Side-chain swaps in a nanobody against an RNA methyltransferase

The target was an RNA methyltransferase, or possibly one domain of it: MAFDEDLADRIRGVLGPRTGVTEKKMFGGLAFLLDGKMFCGIAKDDLMVRVGPDYHEEALQKPHVRPMDFTGRPMKGYVFVGPAGCDTEDDVAEWVERGTNFVSTLPVKSRSG

The starting nanobody, numbered sequentially along its chain, was: QVQLQESGGGLVQPGGSLRLSCAASGFDDDVLADSWVRQAPGEGREWVSSISYIFGTIWYADSVKGRFTIARDNVKNTLYLLMDSLKSDDTAVYYCAKLTSLDSAGRAAYWGQGTQVTVSS

This is the structural model for those sequences.
Amino acid sequence: MAFDEDLADRIRGVLGPRTGVTEKKMFGGLAFLLDGKMFCGIAKDDLMVRVGPDYHEEALQKPHVRPMDFTGRPMKGYVFVGPAGCDTEDDVAEWVERGTNFVSTLPVKSRSG
Amino acid sequence: QVQLQESGGGLVQPGGSLRLSCAASGFDDDVLADSWVRQAPGEGREWVSSISYIFGTIWYADSVKGRFTIARDNVKNTLYLLMDSLKSDDTAVYYCAKLTSLDSAGRAAYWGQGTQVTVSS
């Protein structure tokens, strides 16, 4: 509803038939999850990407990238990419792969701990 | 660690107004959203409103749109819910909650103790 449906289709195109991917509409945006771990999403016209703490500073050096600092403190490992920064299919693919690669490194939580 | 404390609840007549506050101590860089959630007696929890950091948006449940306003004071680290045109259906315990990045099921990671709002003629 409050997010760019064309960008959503472009992300789906990059992901293809990848197993373990789900989508969740929440808080007026769209989240994409791999095995239950959110790796990117759409906020209005912006792409949100979970790049991880190691890539955070490098990601912020790219054009059209801004920090997630809504609380007055930057959330390390999360960035927003404006429309000009995800203009091409290659741009979207690069950001999506960074997100999926990062969350793939996260440990699997113990069952009922 | 983050601790949350709500205040501002009370007894109010239909059509009245209340302002709830949720003071937070501490920070967690994995928090994705601030939320207000309510629970009426014998009911499940109902998400009322959120400020979503990961989407940069404010969301309201249909039942409260146009009557409730969520706001945040980043300096005081305090979340607010301004409630106008209250109805008896709004009677509930109101909780503030914070969702984290590890909450793949959308569950809140931090909850306040709750503040009672009672709308009664």
């Amino acid at each position: 509803m409050a997010f760019d449906e064309d960008l959503a289709d472009r992300i789906r195109g990059v992901l293809g038939p990848r197993t373990g991917v789900t989508e969740k509409k929440m808080f007026g945006g769209l989240a994409f999850l791999l095995d239950g771990k959110m790796f990117c999403g759409i906020a209005k016209d912006d792409l949100m990407v979970r790049v991880g703490p190691d890539y955070h500073e490098e990601a912020l050096q790219k054009p059209h990238v801004r920090p997630m600092d809504f609380t007055g403190r930057p959330m390390k490992g999360y960035v927003f990419v404006g429309p000009a920064g995800c203009d091409t299919e290659d741009d979207v693919a690069e950001w999506v792969e960074r997100g999926t690669n990062f969350v793939s490194t996260l440990p699997v939580k113990s069952r009922s701990g | 660690q983050v601790q949350l404390q709500e205040s501002g609840g009370g007894l109010v007549q239909p059509g009245g107004s209340l302002r709830l506050s949720c003071a937070a101590s501490g920070f967690d860089d994995d928090v994705l959203a601030d939320s207000w959630v309510r629970q009426a007696p014998g009911e499940g929890r109902e998400w009322v409103s959120s400020i979503s950091y990961i989407f940069g948006t404010i969301w309201y449940a249909d039942s409260v749109k146009g009557r409730f306003t969520i706001a945040r004071d980043n300096v005081k680290n305090t979340l607010y819910l301004l409630m106008d045109s209250l109805k008896s259906d709004d009677t509930a315990v109101y909780y503030c909650a914070k969702l984290t990045s590890l909450d793949s099921a959308g569950r809140a990671a931090y909850w306040g103790q709750g503040t009672q709002v009672t709308v009664s003629s």

Every structure and every effect on binding described here was computed rather than measured.

The first design, V31S+S35V+F55L, underperformed the starting nanobody in silico. The binder's Phe55, in CDR2, had rested against target Met26, Gly29, Leu30, Ala31 and Ala43, while its CDR1 residues Val31 and Ser35 had only grazed target Met75 and Phe27, respectively. Leucine may have filled that nonpolar patch less well than a ring, but the variant could not be placed reliably, and no single swap could be blamed.

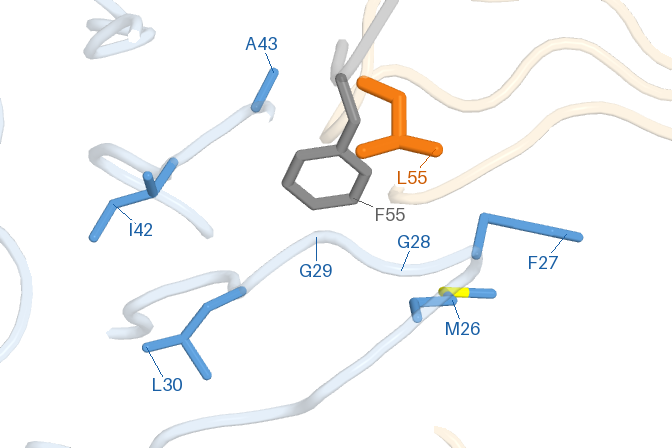
F55L among target Met26, Phe27, Gly29, Leu30 and Ala43, with the old side chain in gray, the new one in orange and the target's residues in blue. Each close-up shows one of several predicted models, with close polar atoms joined by dashes; some don't hold up in repeat predictions, and the text doesn't count them.

D30G, in CDR1, was predicted to diminish binding. The binder's Asp30 had merely brushed target Tyr78, and the variant had no dependable pose, so contacts explained little. Glycine may have made the loop too flexible.

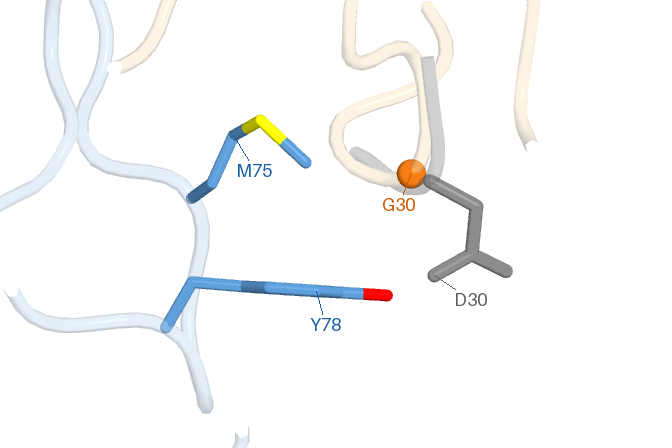
D30G laid onto the earlier pose, near target Met75 and Tyr78.

Together, S50M+F55E+S101Q were predicted to destabilize the complex. The binder's Ser50, in CDR2, had lain against target Phe27, whereas its Ser101, in CDR3, had no steady partner. The new binding mode was uncertain. Placing a charge in the nonpolar site of binder Phe55 was a plausible cost, though crowding by the methionine could also have mattered.

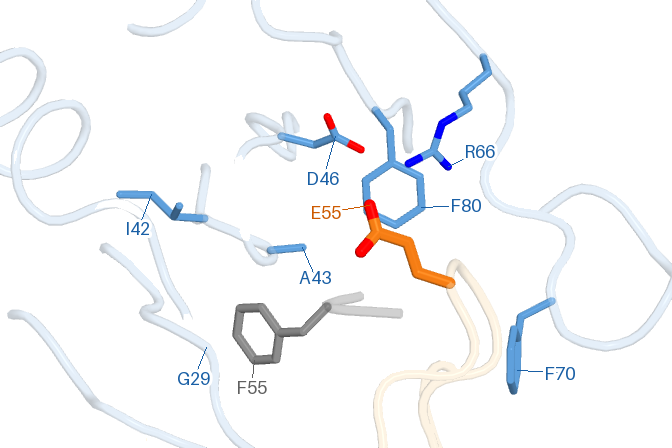
F55E laid onto the earlier pose, with target Gly29, Ile42, Ala43 and Asp46.

The CDR2 swap Y53P underperformed in silico. The binder's Tyr53 had leaned on target Phe70 and Thr71, and no trustworthy placement emerged with proline there. Proline restricts the backbone and lacks an amide hydrogen, so it may have distorted the loop.

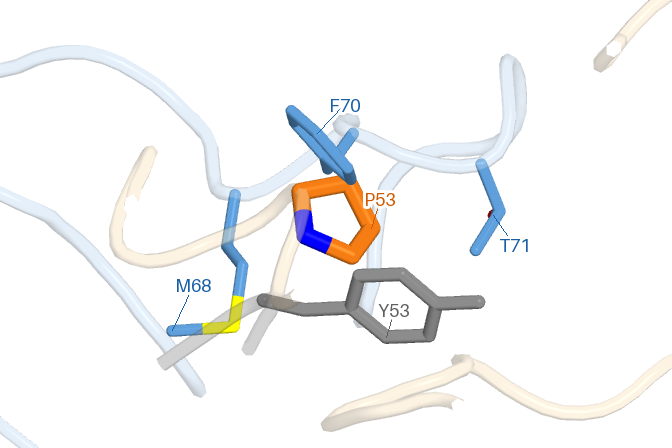
Y53P laid onto the earlier pose, beside target Met68, Phe70 and Thr71.

With D29P, predicted binding diminished. The binder's Asp29, in CDR1, had made only glancing contact with target Arg73 and Met75, and the variant's position was unresolved. Altered loop geometry seemed a likelier cause than the loss of such light contacts.

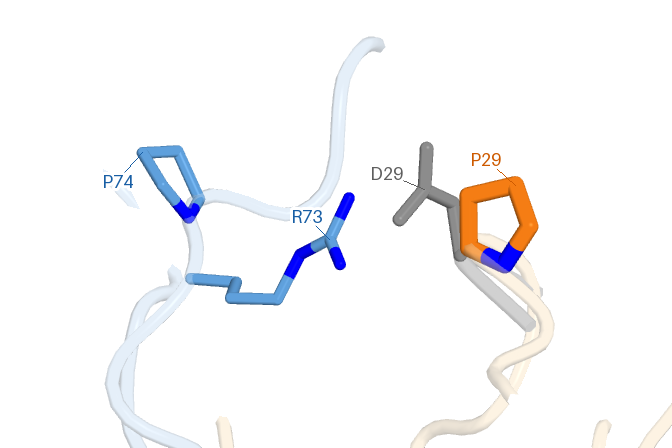
D29P laid onto the earlier pose, near target Arg73 and Pro74.

I54Y was predicted to destabilize the complex. In CDR2, the binder's Ile54 had nestled against target Met38 and Met68. Flexible methionines accommodate an aliphatic side chain well, and tyrosine may have been too large or too polar, although no reliable pose was available to confirm this.

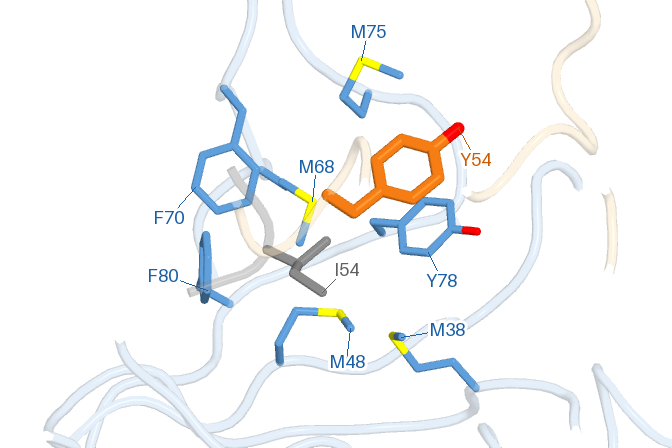
I54Y among target Met38, Met48, Met68 and Tyr78.

W59I, also in CDR2, was predicted to boost binding and became the best design so far. Like the tryptophan before it, the binder's Ile59 packed against target Phe27. New contacts appeared nearby, where binder Tyr53, Phe55 and Ile58 reached target Arg73, Phe27 and Phe70, respectively. The smaller side chain perhaps let the loop settle closer while keeping a nonpolar surface against the target's ring.

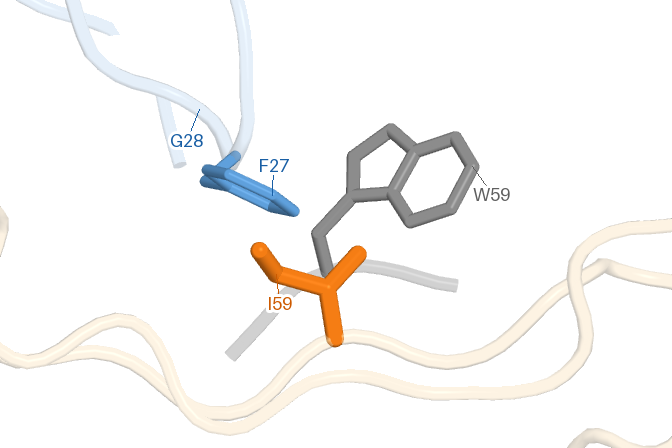
W59I beside target Phe27 and Gly28.

Added on top of W59I, A105D was predicted to stabilize the complex and was carried forward. The binder's Ala105, in CDR3, had lacked a steady partner, but Asp105 formed a salt bridge with target Lys37. Elsewhere, binder Asp30 and Leu32 gained packing against target Met75, binder Tyr53 traded target Arg73 for Thr71, and binder Phe55 left target Phe27. Pairing an unused position with a nearby opposite charge was the simplest explanation for the gain.

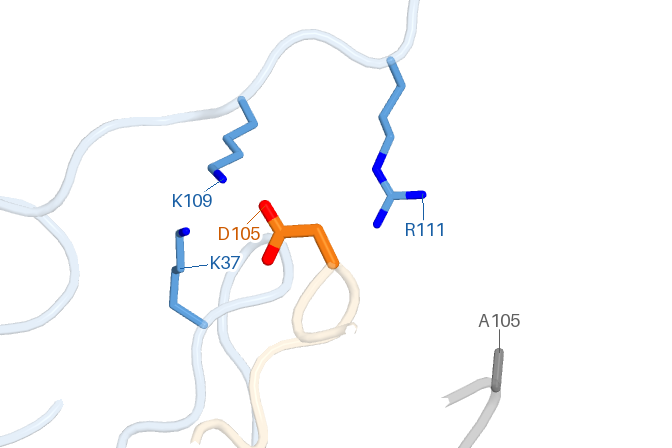
A105D with target Lys37, Lys109 and Arg111, the old binder laid onto the new pose.

In silico, D34E underperformed the best design so far, now W59I+A105D. Neither acid at this CDR1 position touched the target steadily. Even so, binder Leu32 lost target Met75, and binder Ile54 lost target Met48 and Tyr78. The extra methylene may have acted indirectly, by nudging the loops that carry those residues.

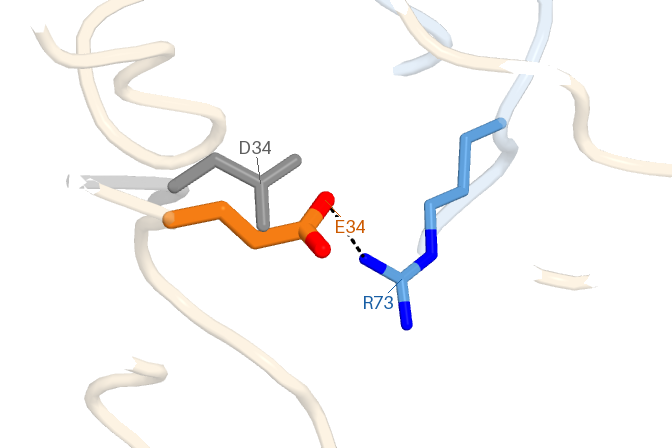
D34E with target Arg73.

A33S+I59L+D103Q was predicted to diminish binding sharply. Binder positions 33 and 59 both stayed against target Phe27. In CDR3, however, the binder's Asp103 had formed salt bridges with target Lys37 and Arg50 and a hydrogen bond to the backbone of target Met38, whereas Gln103 only skimmed target Gly36. Packing against target Met75 and Met48 was also lost. A neutral amide cannot replace a salt bridge, which made D103Q the leading suspect, though it was not tested alone.

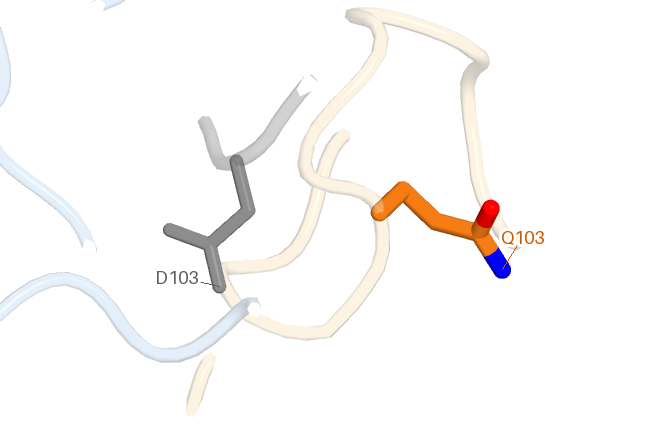
D103Q with the old binder laid onto the new pose and no target residue near enough to draw.

The CDR3 swap S104Q was predicted to destabilize the complex. The binder's Ser104 had sat against target Gly36, their backbones joined by a hydrogen bond. Gln104 kept the packing but exchanged that bond for a backbone hydrogen bond to target Lys24. Farther away, binder Asp30 and Ile54 lost target Met75 and Tyr78, respectively, and binder Tyr53 moved from target Thr71 to Arg73, suggesting a less favorable seating overall.

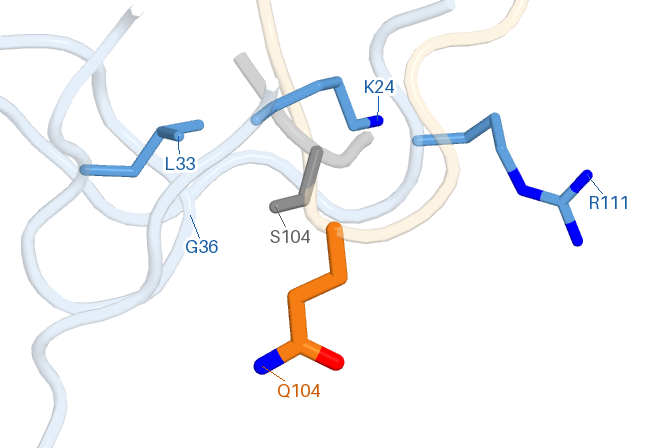
S104Q near target Lys24, Leu33, Gly36 and Arg111.

At the same position, S104E underperformed in silico. The binder's Glu104 preserved the backbone hydrogen bond with target Gly36 and packed against target Leu33 instead of Gly36. Nothing was lost elsewhere, and the contacts did not explain the decline.

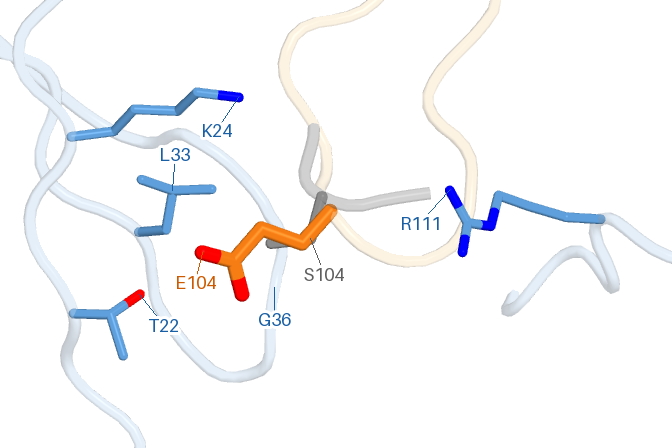
S104E near target Thr22, Lys24, Leu33 and Gly36.

Predicted binding diminished greatly with S50R+Y53R+D103G. The swaps put long, positive side chains where the binder had met target Phe27, Phe70 and Thr71, and removed the acid that had paired with target Lys37 and Arg50. Any of these could have hurt, and the variant found no convincing pose.

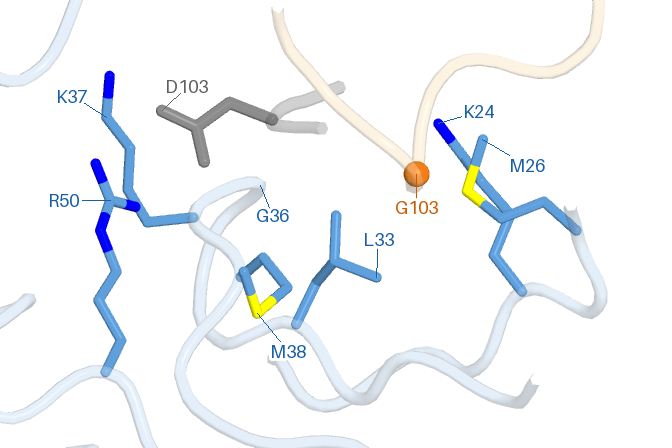
D103G laid onto the earlier pose, with target Gly36, Lys37, Met38 and Arg50.

F55Y was predicted to destabilize the complex severely. The binder's Tyr55 kept much of the old packing, reached target Phe27 and hydrogen-bonded to the backbone of target Ala31, but no longer packed against that alanine or target Ile42. Other binder residues gained contacts with target Arg73 while giving up ones with target Thr71, Met75 and Tyr78. Fitting a hydroxyl into this snug site apparently cost more than the new hydrogen bonds returned.

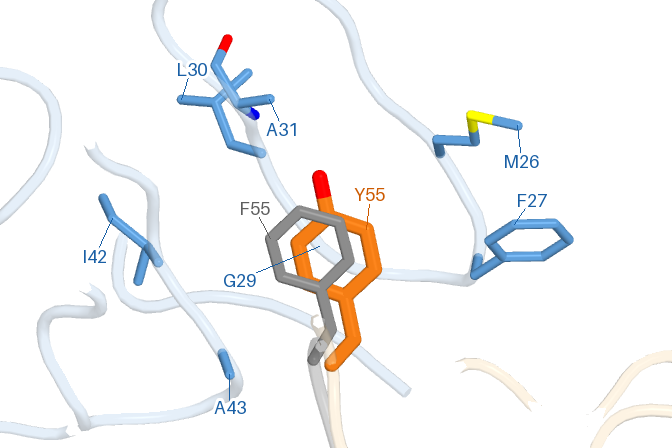
F55Y among target Met26, Leu30, Ala31, Ile42 and Ala43.

Y53E underperformed by a wide margin in silico. The binder's Glu53 hydrogen-bonded to target Thr71 and reached target Met75, but left target Phe70, and the pose shifted. Over in CDR3, binder Asp103 lost its packing against target Lys37 and its bond to the backbone of target Met38. A charge beside the target's aromatic surface may thus have disturbed a distant part of the interface.

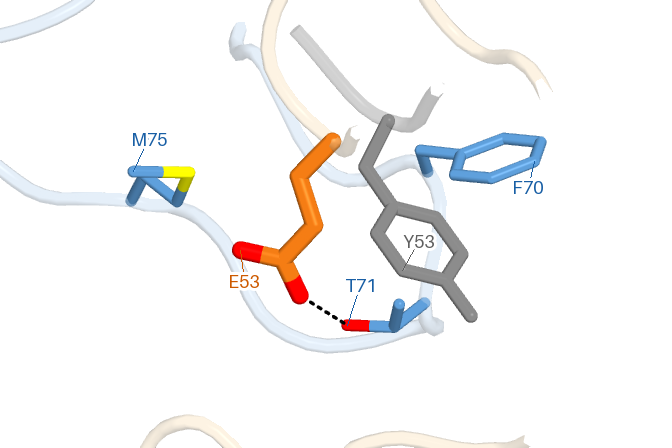
Y53E beside target Phe70, Thr71 and Met75.

G56L+S104E+G106D outperformed the best design so far in silico, and all three swaps were carried forward. In CDR2, the binder's Gly56 had hardly reached target Phe70, whereas Leu56 lay against target Ala43, Lys44, Phe70 and Phe80 and made a backbone hydrogen bond to that lysine. Binder Glu104 packed against target Leu33 and Gly36, retaining the backbone bond. Binder Asp106 only brushed target Lys109, but neighboring Asp105 gained a hydrogen bond to that residue's backbone. Leucine's filling of a largely nonpolar space offered an appealing explanation, especially as S104E alone had underperformed, but the credit belonged to the combination.

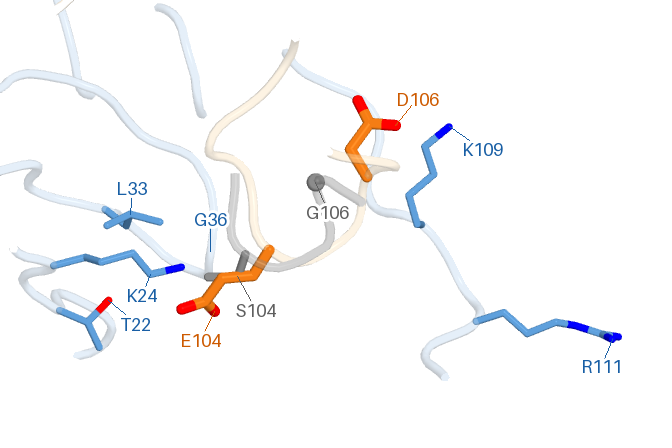
S104E+G106D with target Lys24, Leu33, Gly36, Lys109 and Arg111.

On this new background, Y53Q left predicted binding essentially unchanged and was not kept. The binder's Gln53 rested on target Met68 and Phe70, where tyrosine had met Phe70 and Thr71. Binder Leu32 gained target Tyr78, while binder Asp105 lost its bond to target Lys109. An aromatic ring therefore seemed dispensable here, provided a neutral side chain maintained the packing.

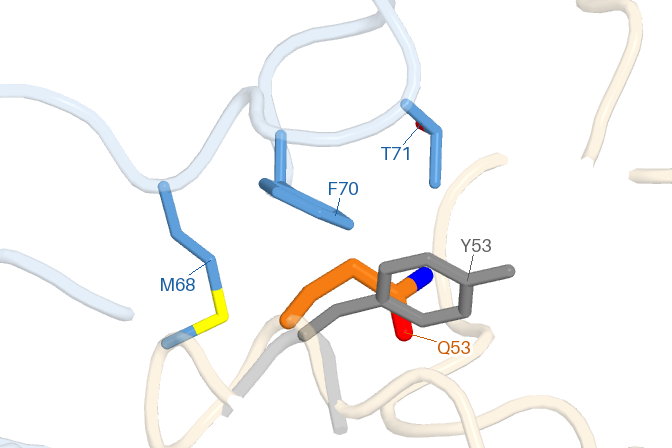
Y53Q beside target Met68, Phe70 and Thr71.

S50R+Y53D+L56G was predicted to diminish binding steeply. The binder's Arg50 still met target Phe27, but its Asp53 only grazed target Met68, Phe70, Thr71 and Phe80. Restoring glycine at binder position 56 gave up the leucine's packing and backbone bond, and binder Phe55 lost target Ala31. Thinner packing across CDR2 probably explained the result, though the swaps' shares could not be separated.

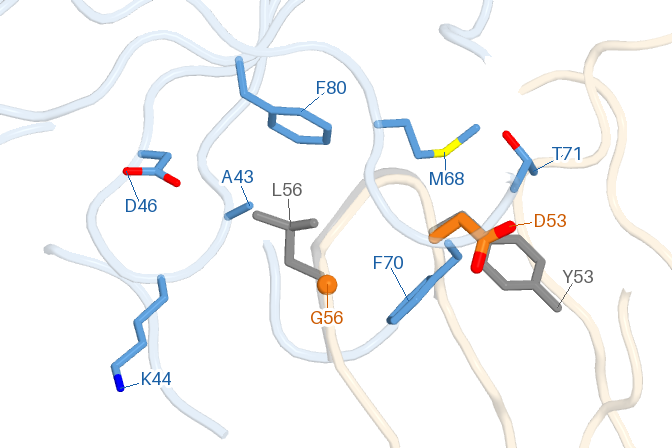
L56G+Y53D with target Ala43, Lys44, Met68, Phe70, Thr71 and Phe80.

The best design overall carried G56L+W59I+S104E+A105D+G106D. It far outperformed the starting nanobody in silico, and its interface was predicted with moderate confidence.

Its sequence was: QVQLQESGGGLVQPGGSLRLSCAASGFDDDVLADSWVRQAPGEGREWVSSISYIFLTIIYADSVKGRFTIARDNVKNTLYLLMDSLKSDDTAVYYCAKLTSLDEDDRAAYWGQGTQVTVSS

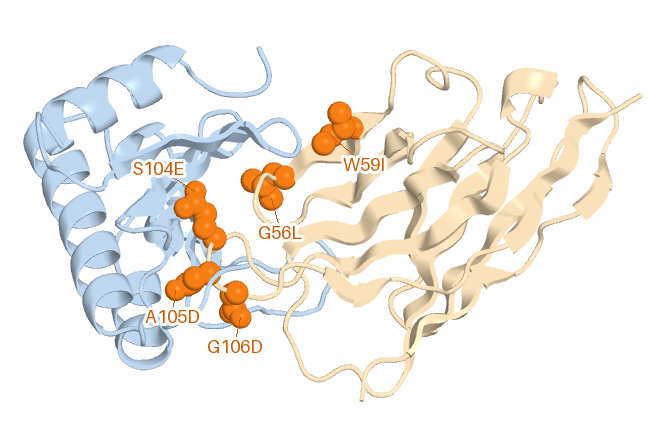
The whole final complex, with the target in pale blue, the binder in pale orange and the side chains that differ from the start as orange spheres.

The predictions favored a binder with a closely fitted, nonpolar CDR2. Its Ile54 lay against target Met48, Met68 and Tyr78, its Phe55 occupied the patch around target Met26, Ala31 and Ile42, and its Leu56 reached target Phe70 and Phe80. Target Phe27 was surrounded by binder Ala33, Ser50, Ser52, Ile59 and Leu99, with isoleucine preferred to tryptophan at position 59. Binder position 53 accepted tyrosine or glutamine against target Phe70. In CDR3, the predictions favored acids with specific partners, namely binder Asp103 near target Arg50 and binder Asp105 at target Lys37, alongside a backbone bond from binder position 104 to target Gly36.

They disfavored tyrosine at binder positions 54 and 55, proline or glutamate at 53, and the combinations that removed the binder's Asp103. Extra negative charge was no general remedy, as Y53E and S104E alone showed. Every design that altered CDR1 also underperformed in silico, so the predictions favored leaving that loop as it was, even where it made little contact with the target.